The starting design is an 85-residue helical minibinder that rests mainly its first two helices, and the loop between them, against a CULT domain-containing protein from Verrucomicrobiota.

Target sequence: MSVAGQPLLSAQPGAVQAAEPEIETQPQLDEGDPAHDWLCAWCLNRVANDKDRLSFGGKSEFSFRNPEGRRFHIIIFSRTLACHDVGVPTYEYTWFPGHAWSYCLCGRCRMHLGWFYAGPTSFVGLIRDRIVRASLIRN

Starting binder: RSRRARAILRAQRRALPDPEEFAFMARLSGVPEEEPRDRLIDLVRQLHREGEISDEELRRFLETVERFPDDLARALDDLIEALEQ

In silico complex, binder last:
Amino acid sequence: MSVAGQPLLSAQPGAVQAAEPEIETQPQLDEGDPAHDWLCAWCLNRVANDKDRLSFGGKSEFSFRNPEGRRFHIIIFSRTLACHDVGVPTYEYTWFPGHAWSYCLCGRCRMHLGWFYAGPTSFVGLIRDRIVRASLIRN
Amino acid sequence: RSRRARAILRAQRRALPDPEEFAFMARLSGVPEEEPRDRLIDLVRQLHREGEISDEELRRFLETVERFPDDLARALDDLIEALEQ
Repeated sequence: MSVAGQPLLSAQPGAVQAAEPEIETQPQLDEGDPAHDWLCAWCLNRVANDKDRLSFGGKSEFSFRNPEGRRFHIIIFSRTLACHDVGVPTYEYTWFPGHAWSYCLCGRCRMHLGWFYAGPTSFVGLIRDRIVRASLIRN
Repeated sequence: RSRRARAILRAQRRALPDPEEFAFMARLSGVPEEEPRDRLIDLVRQLHREGEISDEELRRFLETVERFPDDLARALDDLIEALEQ
């Protein structure tokens, strides 16, 4: 007794793309008043705006040390404008309990600007010494 | 003297990365980063093209970078001081 030929399933292997991370185009509408911009200190790319500045417990700025002892003074925002999110988020050495972090790089020159945090609230911490207010440098 | 040029150069001075950070950023991005020296020279040349930096100030900056390639802070400090006079 032979099994009648079953319909041949054409199983084409789905193309597995070696996808490189792409910068997602983000801001559409309200990017904020340009007078309240923060710029990458290295290339002057627009990376944040004060309309997105956050407070936790009444504080918007924090000072932390990394495991190598280097001190970082950060300002927190709900989002950035033109930055790359790089790396797999990790809880290791996180400064904000319950949040995994990944690196925030300037979307133009790739200067390390701070960290994205993913957790109960998603936000970003930008290193104060690596950003500059637009009002100080625009005519 | 231009307030804008001084503010830009002071921001560069505060953000100036060290070699450890450059190695770290290259690893993070998977793409070679432009050397801090080369980017800084490009910036100062651009300020010069915009009339913010005099010919003599550019020349002295470039000489300081050449003489002290591992001390970009010195070159920036000297240039910022020159612009404040």

Helix 1 runs past the target's Leu44, Val132, Leu136 and Ile137. Helix 2 lies on the target's Tyr103 and His112 and pairs a glutamate with its Arg70 and Arg130. Helix 1, the following loop and helix 3 all meet at the target's Trp42.

Every structure and outcome here is computed, and none is measured in a lab. Each round mutates the baseline, meaning the best design so far.

## Round 1: Q12E

Binder Gln12, in helix 1, lies against target Trp42 and hydrogen-bonds to the backbone of target Ala41 and Trp42. Is binding impaired by Q12E?

Yes, severely, in the prediction. No reliable bound arrangement emerges. Glutamate has glutamine's shape but carries a charge and cannot donate a hydrogen bond, so it probably suits this stretch of backbone poorly.

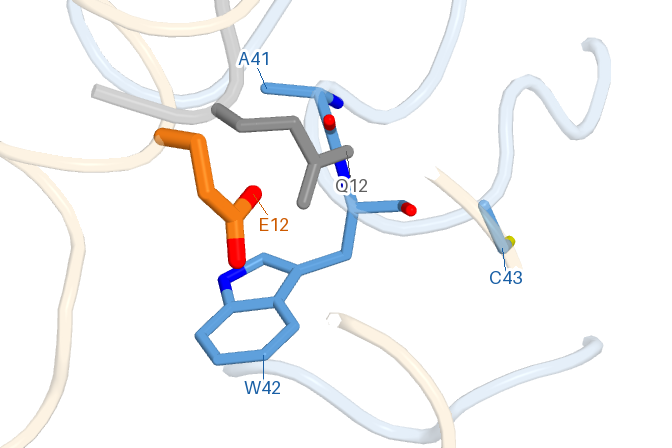
Q12E beside target Ala41, Trp42 and Cys43, with the old side chain in gray, the new one in orange and target residues in blue. Dashes in these pictures mark polar contacts in a single prediction; the description keeps to bonds found in a majority of the models.

## Round 2: A7S

Binder Ala7, in helix 1, touches target Leu136. Does the A7S variant lose or gain affinity relative to the baseline?

Neither is predicted, so alanine stays. Serine only grazes target Leu136 and Ile137. Binder Ala11 and Gln12 lose contacts with target Ala41, while binder Arg39 reaches target Cys109. Alanine's small nonpolar contact seems to contribute little.

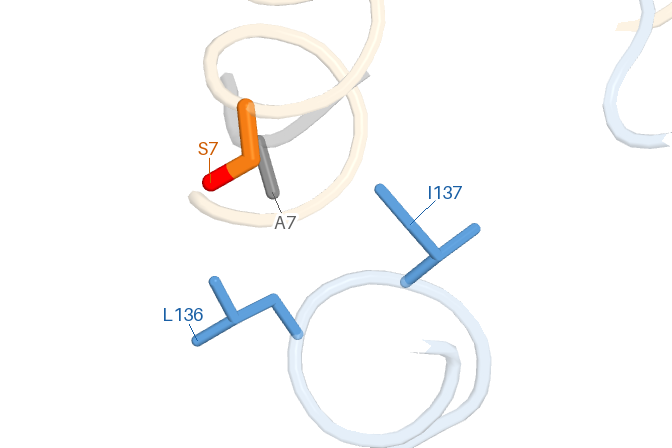
A7S with target Leu136 and Ile137.

## Round 3: L28Y

Binder Leu28, in helix 2, sits against target Val86 and Tyr103. Would L28Y be expected to raise or lower binding?

Lower it, most likely, so leucine stays. Tyrosine keeps both partners and adds a hydrogen bond to the backbone of target Val86, but binder Arg39 loses touch with target Trp42. The larger ring may fit less comfortably, at a cost the new bond does not repay.

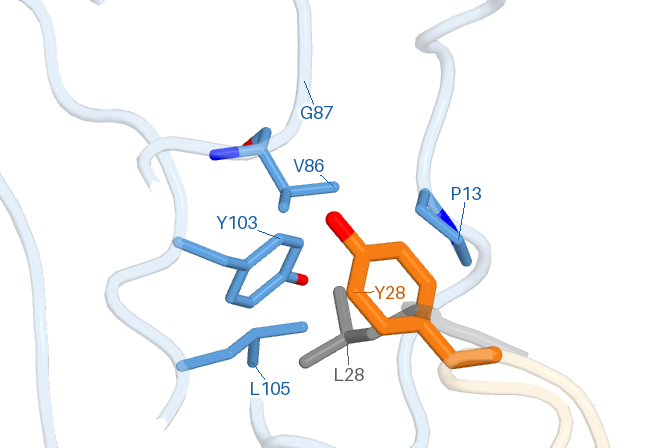
L28Y among target residues including Val86, Tyr103 and Leu105.

## Round 4: R39M

Binder Arg39, in helix 3, leans on target Trp42 and Cys43. Is R39M tolerated without loss of affinity?

Yes, and predicted affinity even improves, making this the new baseline. Methionine settles against target Trp42 and Cys109. Binder Phe22 now meets target Met111 and binder Val31 meets target Arg110, although binder Gln12 loses its bond to target Ala41. A flexible, uncharged side chain plausibly suits these aromatic and sulfur-containing neighbors better than arginine does.

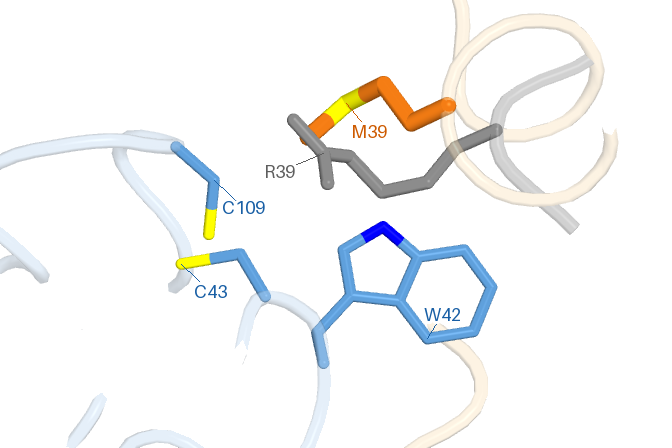
R39M with target Trp42, Cys43 and Cys109.

## Round 5: P36F

Binder Pro36, in helix 3, makes only glancing contact with target Trp42. Is binding impaired by P36F?

Not at all; modelled binding is enhanced, and the baseline becomes R39M+P36F. Phenylalanine lies against target Arg110 and Met111, and its backbone hydrogen-bonds to target Trp42.

The binder also shifts. Target Asp129 gains a salt bridge with binder Arg14 and a backbone hydrogen bond with binder Ala15, and binder Asp18 pairs with target Arg70, as it does in the starting design. Binder Pro17 leaves target Trp42 and Met111, and binder Glu21 loses a hydrogen bond to target His112. The benefit may come from the ring's added surface, from the backbone NH that proline lacks, or from the shift itself.

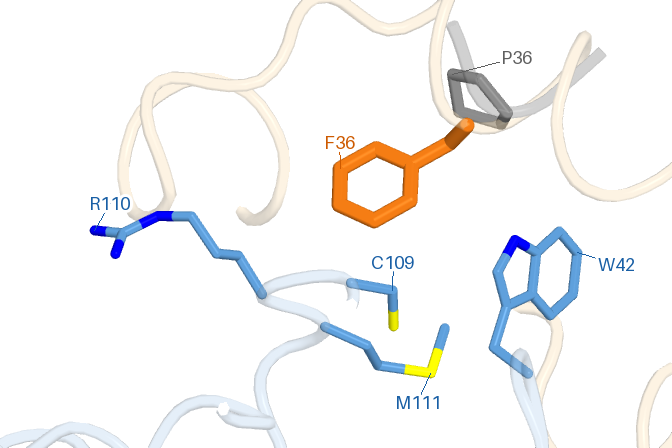
P36F with target Trp42, Cys109, Arg110 and Met111.

## Round 6: M25K

Binder Met25, in helix 2, nestles against target Met111 and His112. Does M25K lose or gain affinity?

It loses a great deal of predicted affinity and is set aside. Lysine reaches the same partners but brings a positive charge near target Arg130. Both links to target Asp129 disappear, as does the packing of binder Glu21 against target Arg70. Repulsion and the cost of partly burying a charge are the likely causes.

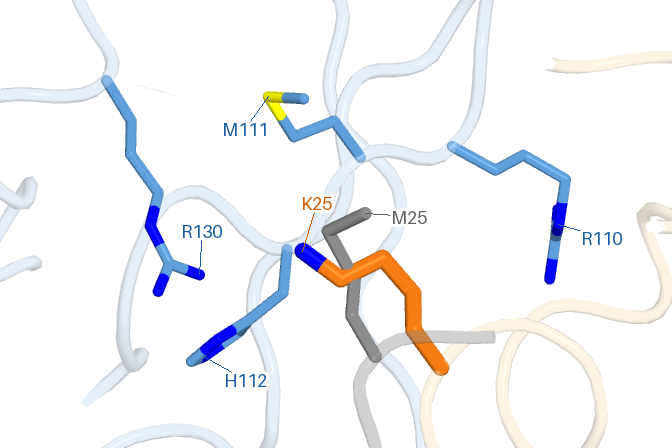
M25K with target Arg110, Met111, His112 and Arg130.

## Round 7: P17S

Binder Pro17, in the loop after helix 1, now just brushes target Arg130. Would P17S be expected to raise or lower binding?

Lower it sharply, most likely, so proline stays. Serine finds no lasting partner, while binder Ala15 and Phe22 gain contact with target Trp42. These contacts do not explain the drop. Proline's rigidity may hold the loop in a useful shape.

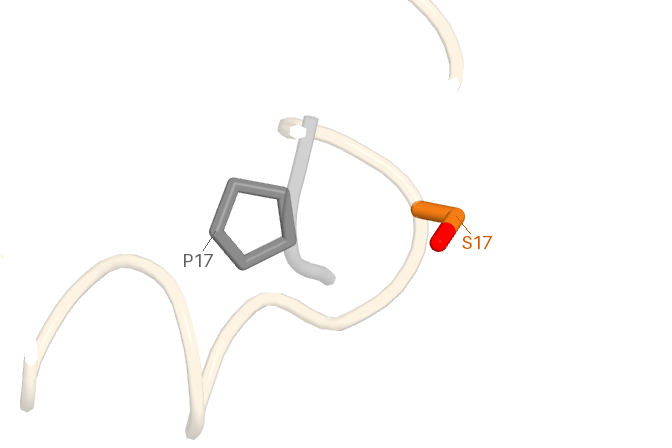
P17S, with the old binder laid onto the new pose and no target residue near enough to draw.

## Round 8: A7I

Binder Ala7 still rests on target Leu136. Is A7I tolerated without loss of affinity?

Yes, with computed affinity essentially unchanged, and the baseline stands. Isoleucine touches both target Leu136 and Ile137, while binder Arg14 loses its salt bridge to target Asp129. There appears to be room for a larger side chain here, but little reward for it.

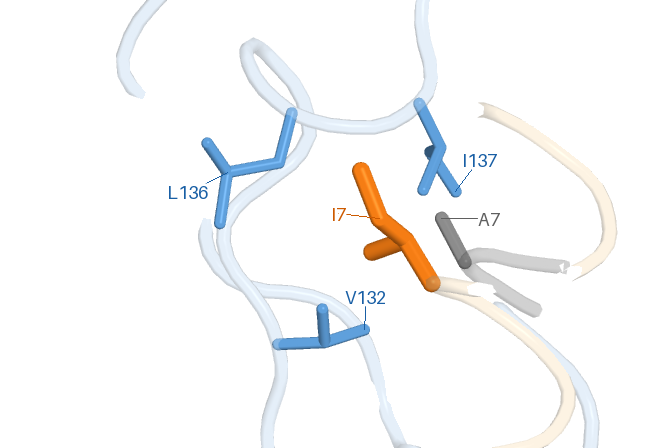
A7I with target Val132, Leu136 and Ile137.

## Round 9: A11M

Binder Ala11, one turn further along helix 1, contacts target Val132. Is binding impaired by A11M?

Yes, the predicted loss is large, and alanine is retained. Methionine extends to target Ile137 as well, but binder Ala15 loses its bond to target Asp129. Binder Leu28 trades target His112 for Val86, and binder Pro17 meets target Met111. Extra bulk probably keeps the helix from seating closely.

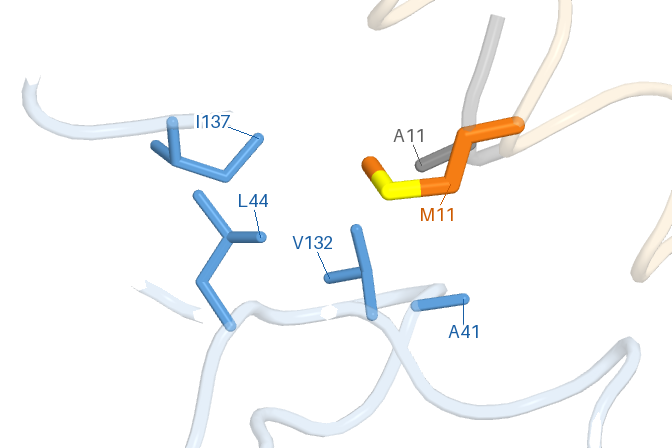
A11M with target Ala41, Leu44, Val132 and Ile137.

## Round 10: R3M

Binder Arg3, near the start of helix 1, has no consistent partner on the target. Does R3M lose or gain affinity?

Neither, according to the prediction, so it is not carried forward. Methionine finds no regular partner either, suggesting that this position lies outside the working interface.

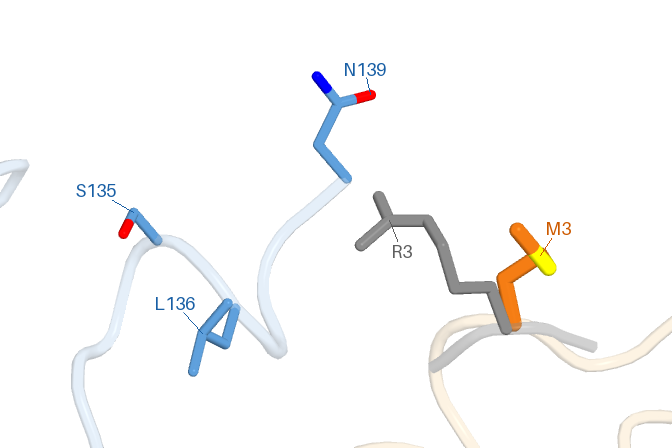
R3M with target Ser135, Leu136 and Asn139.

## Round 11: L40N

Binder Leu40, in helix 3, borders target Trp42. Would L40N be expected to raise or lower binding?

Neither; it would likely leave binding unchanged, and leucine stays. Asparagine still touches the tryptophan, and binder Gln12 regains its hydrogen bond to target Ala41. This spot may be exposed enough to accept a polar group of similar size.

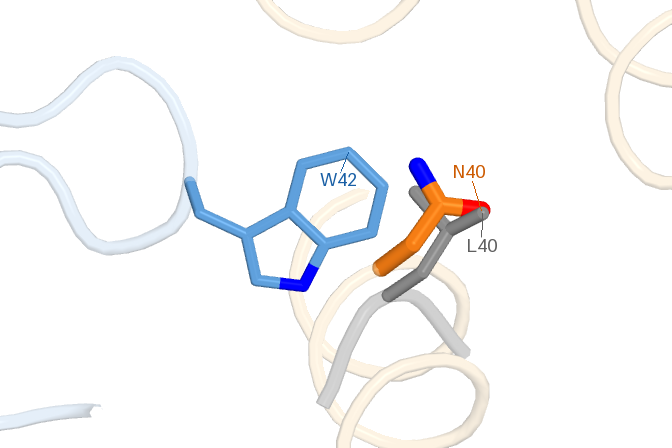
L40N beside target Trp42.

## Round 12: R3E

R3E reverses the charge of binder Arg3, which makes no lasting target contact. Is it tolerated without loss of affinity?

Yes, modelled affinity holds level, and the baseline is unchanged. Glutamate also stays unengaged, while elsewhere binder Phe24 picks up target Ala4. Positive, neutral and negative residues fare alike here, so the target seems indifferent to this position's charge.

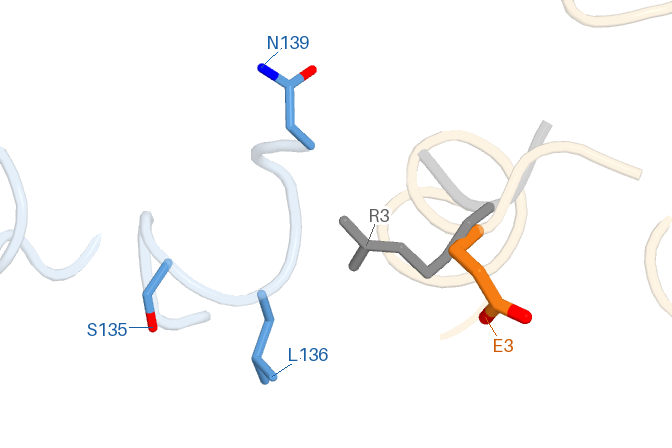
R3E with target Ser135, Leu136 and Asn139.

## Round 13: A15E

Binder Ala15, at the end of helix 1, sits against target Arg130 and shares a backbone-to-backbone hydrogen bond with target Asp129. Is binding impaired by A15E?

Yes, predicted binding falls steeply, and the mutation is dropped. The binder can no longer be placed with confidence. Where two backbones approach so closely, glutamate probably lacks room, and target Asp129 may repel it.

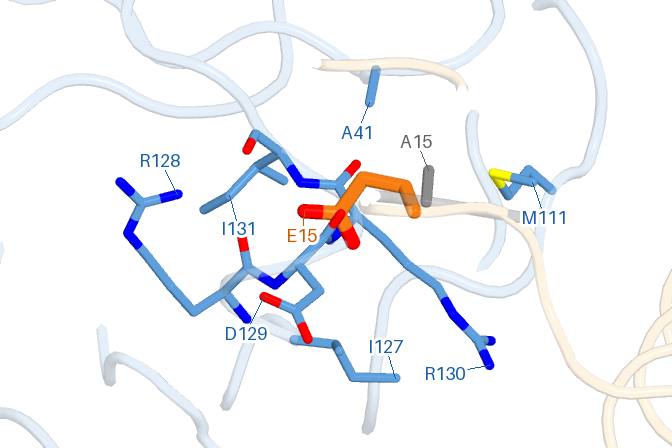
A15E laid onto the earlier design's pose, with target residues including Arg128, Asp129 and Arg130.

## Round 14: Q12D

In this baseline, binder Gln12 lies against target Trp42 and hydrogen-bonds to its backbone. Does Q12D lose or gain affinity?

It is predicted to lose heavily, so glutamine remains. As with glutamate, no dependable complex emerges. Two acids of different lengths fare alike, which points to the missing amide donor or the added charge more than to reach.

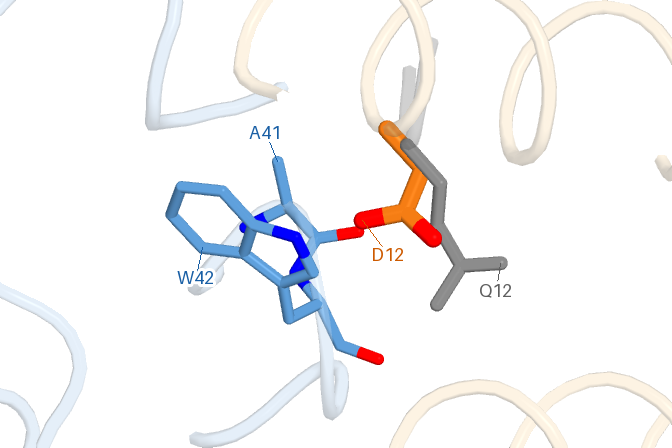
Q12D with target Ala41 and Trp42.

## Round 15: E21L

Binder Glu21, in helix 2, rests on target Arg70 and forms salt bridges with both it and target Arg130. Would E21L be expected to raise or lower binding?

Lower it greatly, most likely, and glutamate is kept. The variant's placement is too uncertain to read contacts from. Leucine can form neither salt bridge and would presumably leave two positive charges poorly compensated at the interface.

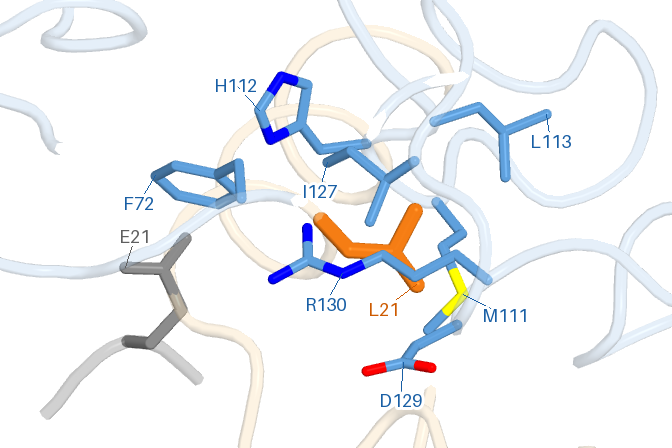
E21L laid onto the earlier design's pose, with target residues including Phe72, His112 and Arg130.

## Round 16: S29Q

Binder Ser29, in helix 2, touches target Arg110 and hydrogen-bonds to it through the serine's backbone. Is S29Q tolerated without loss of affinity?

No, computed affinity is lost, so serine stays. Glutamine contacts target Leu105 and Arg110 and bonds to the latter's backbone. Binder Leu28 moves from target His112 to Val86, and binder Pro17 returns to target Trp42 and Met111. The longer side chain may nudge helix 2 out of its better seat.

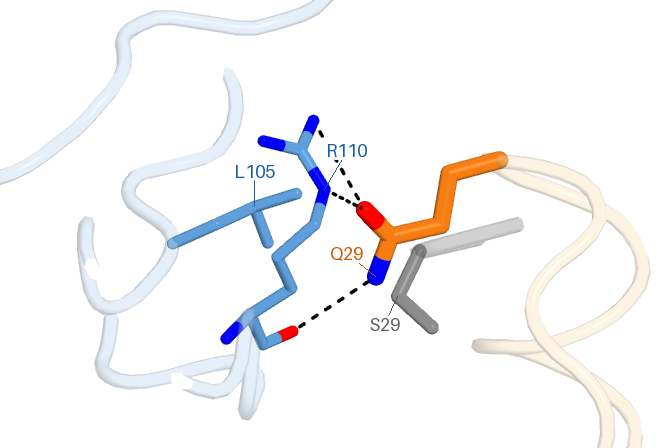
S29Q with target Leu105 and Arg110.

## Round 17: D18N

Binder Asp18, in the loop before helix 2, forms a salt bridge with target Arg70. Is binding impaired by D18N?

No, it is preserved in the prediction, and the baseline stands. Asparagine holds no stable contact, while binder Gln12 recovers its bond to target Ala41. The bridge seems dispensable, perhaps because binder Glu21 already pairs with the same arginine.

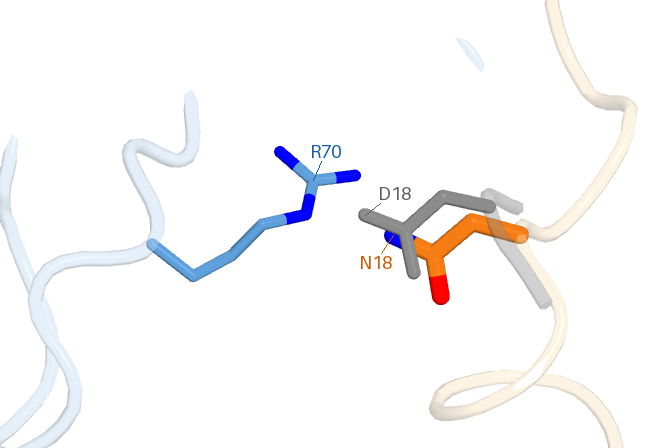
D18N beside target Arg70.

## Round 18: A7P

A7P puts a proline in helix 1, where binder Ala7 touches target Leu136. Does this variant lose or gain affinity?

Neither gain nor loss is predicted, and alanine remains. Proline contacts target Ile137 instead, and binder Arg4 loses both its packing and its hydrogen bond to that residue. Proline often distorts helices, so its acceptance suggests that this end of helix 1 matters little.

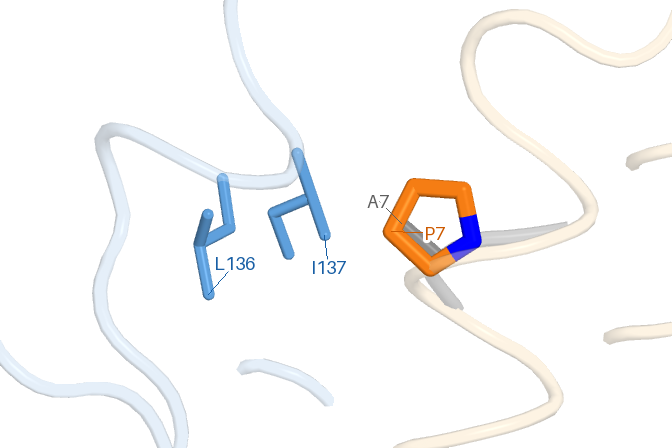
A7P with target Leu136 and Ile137.

## What this target wants

The best design is R39M+P36F, with a confidently modelled interface and far better predicted binding than the start.

Final binder: RSRRARAILRAQRRALPDPEEFAFMARLSGVPEEEFRDMLIDLVRQLHREGEISDEELRRFLETVERFPDDLARALDDLIEALEQ

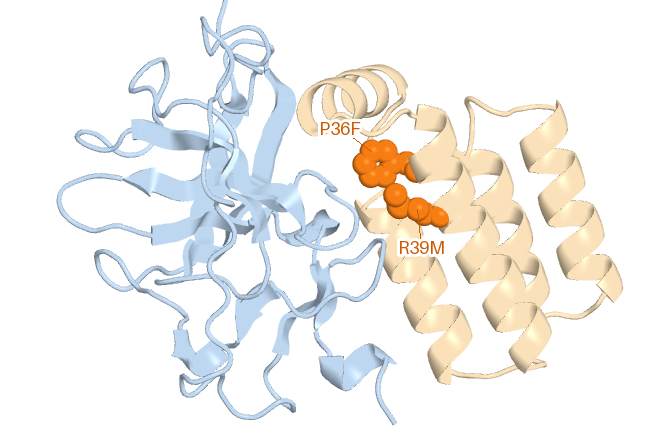
The whole final complex, with the target in pale blue, the binder in pale orange and the side chains changed by R39M+P36F as orange spheres.

The predictions favor nonpolar side chains from helix 3 around the target's Trp42 and its Cys109 to Met111 stretch, supplied here by binder Phe36 and Met39. They also favor two polar anchors on the binder: the neutral amide of Gln12 against the backbone of target Trp42, and the acid of Glu21 paired with target Arg70 and Arg130. In helix 2, binder Met25 does better than lysine and Leu28 better than tyrosine. Binder Ala11, Ala15 and Ser29 appear best kept small, and Pro17 is worth keeping despite its scant contact.

The predictions argue against acids at binder positions 12 and 15, a positive charge at 25, loss of the acid at 21, and added bulk at 11, 28 or 29, even when it makes new contacts. Binder positions 3, 7, 18 and 40 accept the mutations tried with little computed effect, making them the likeliest places to adjust other properties of the design.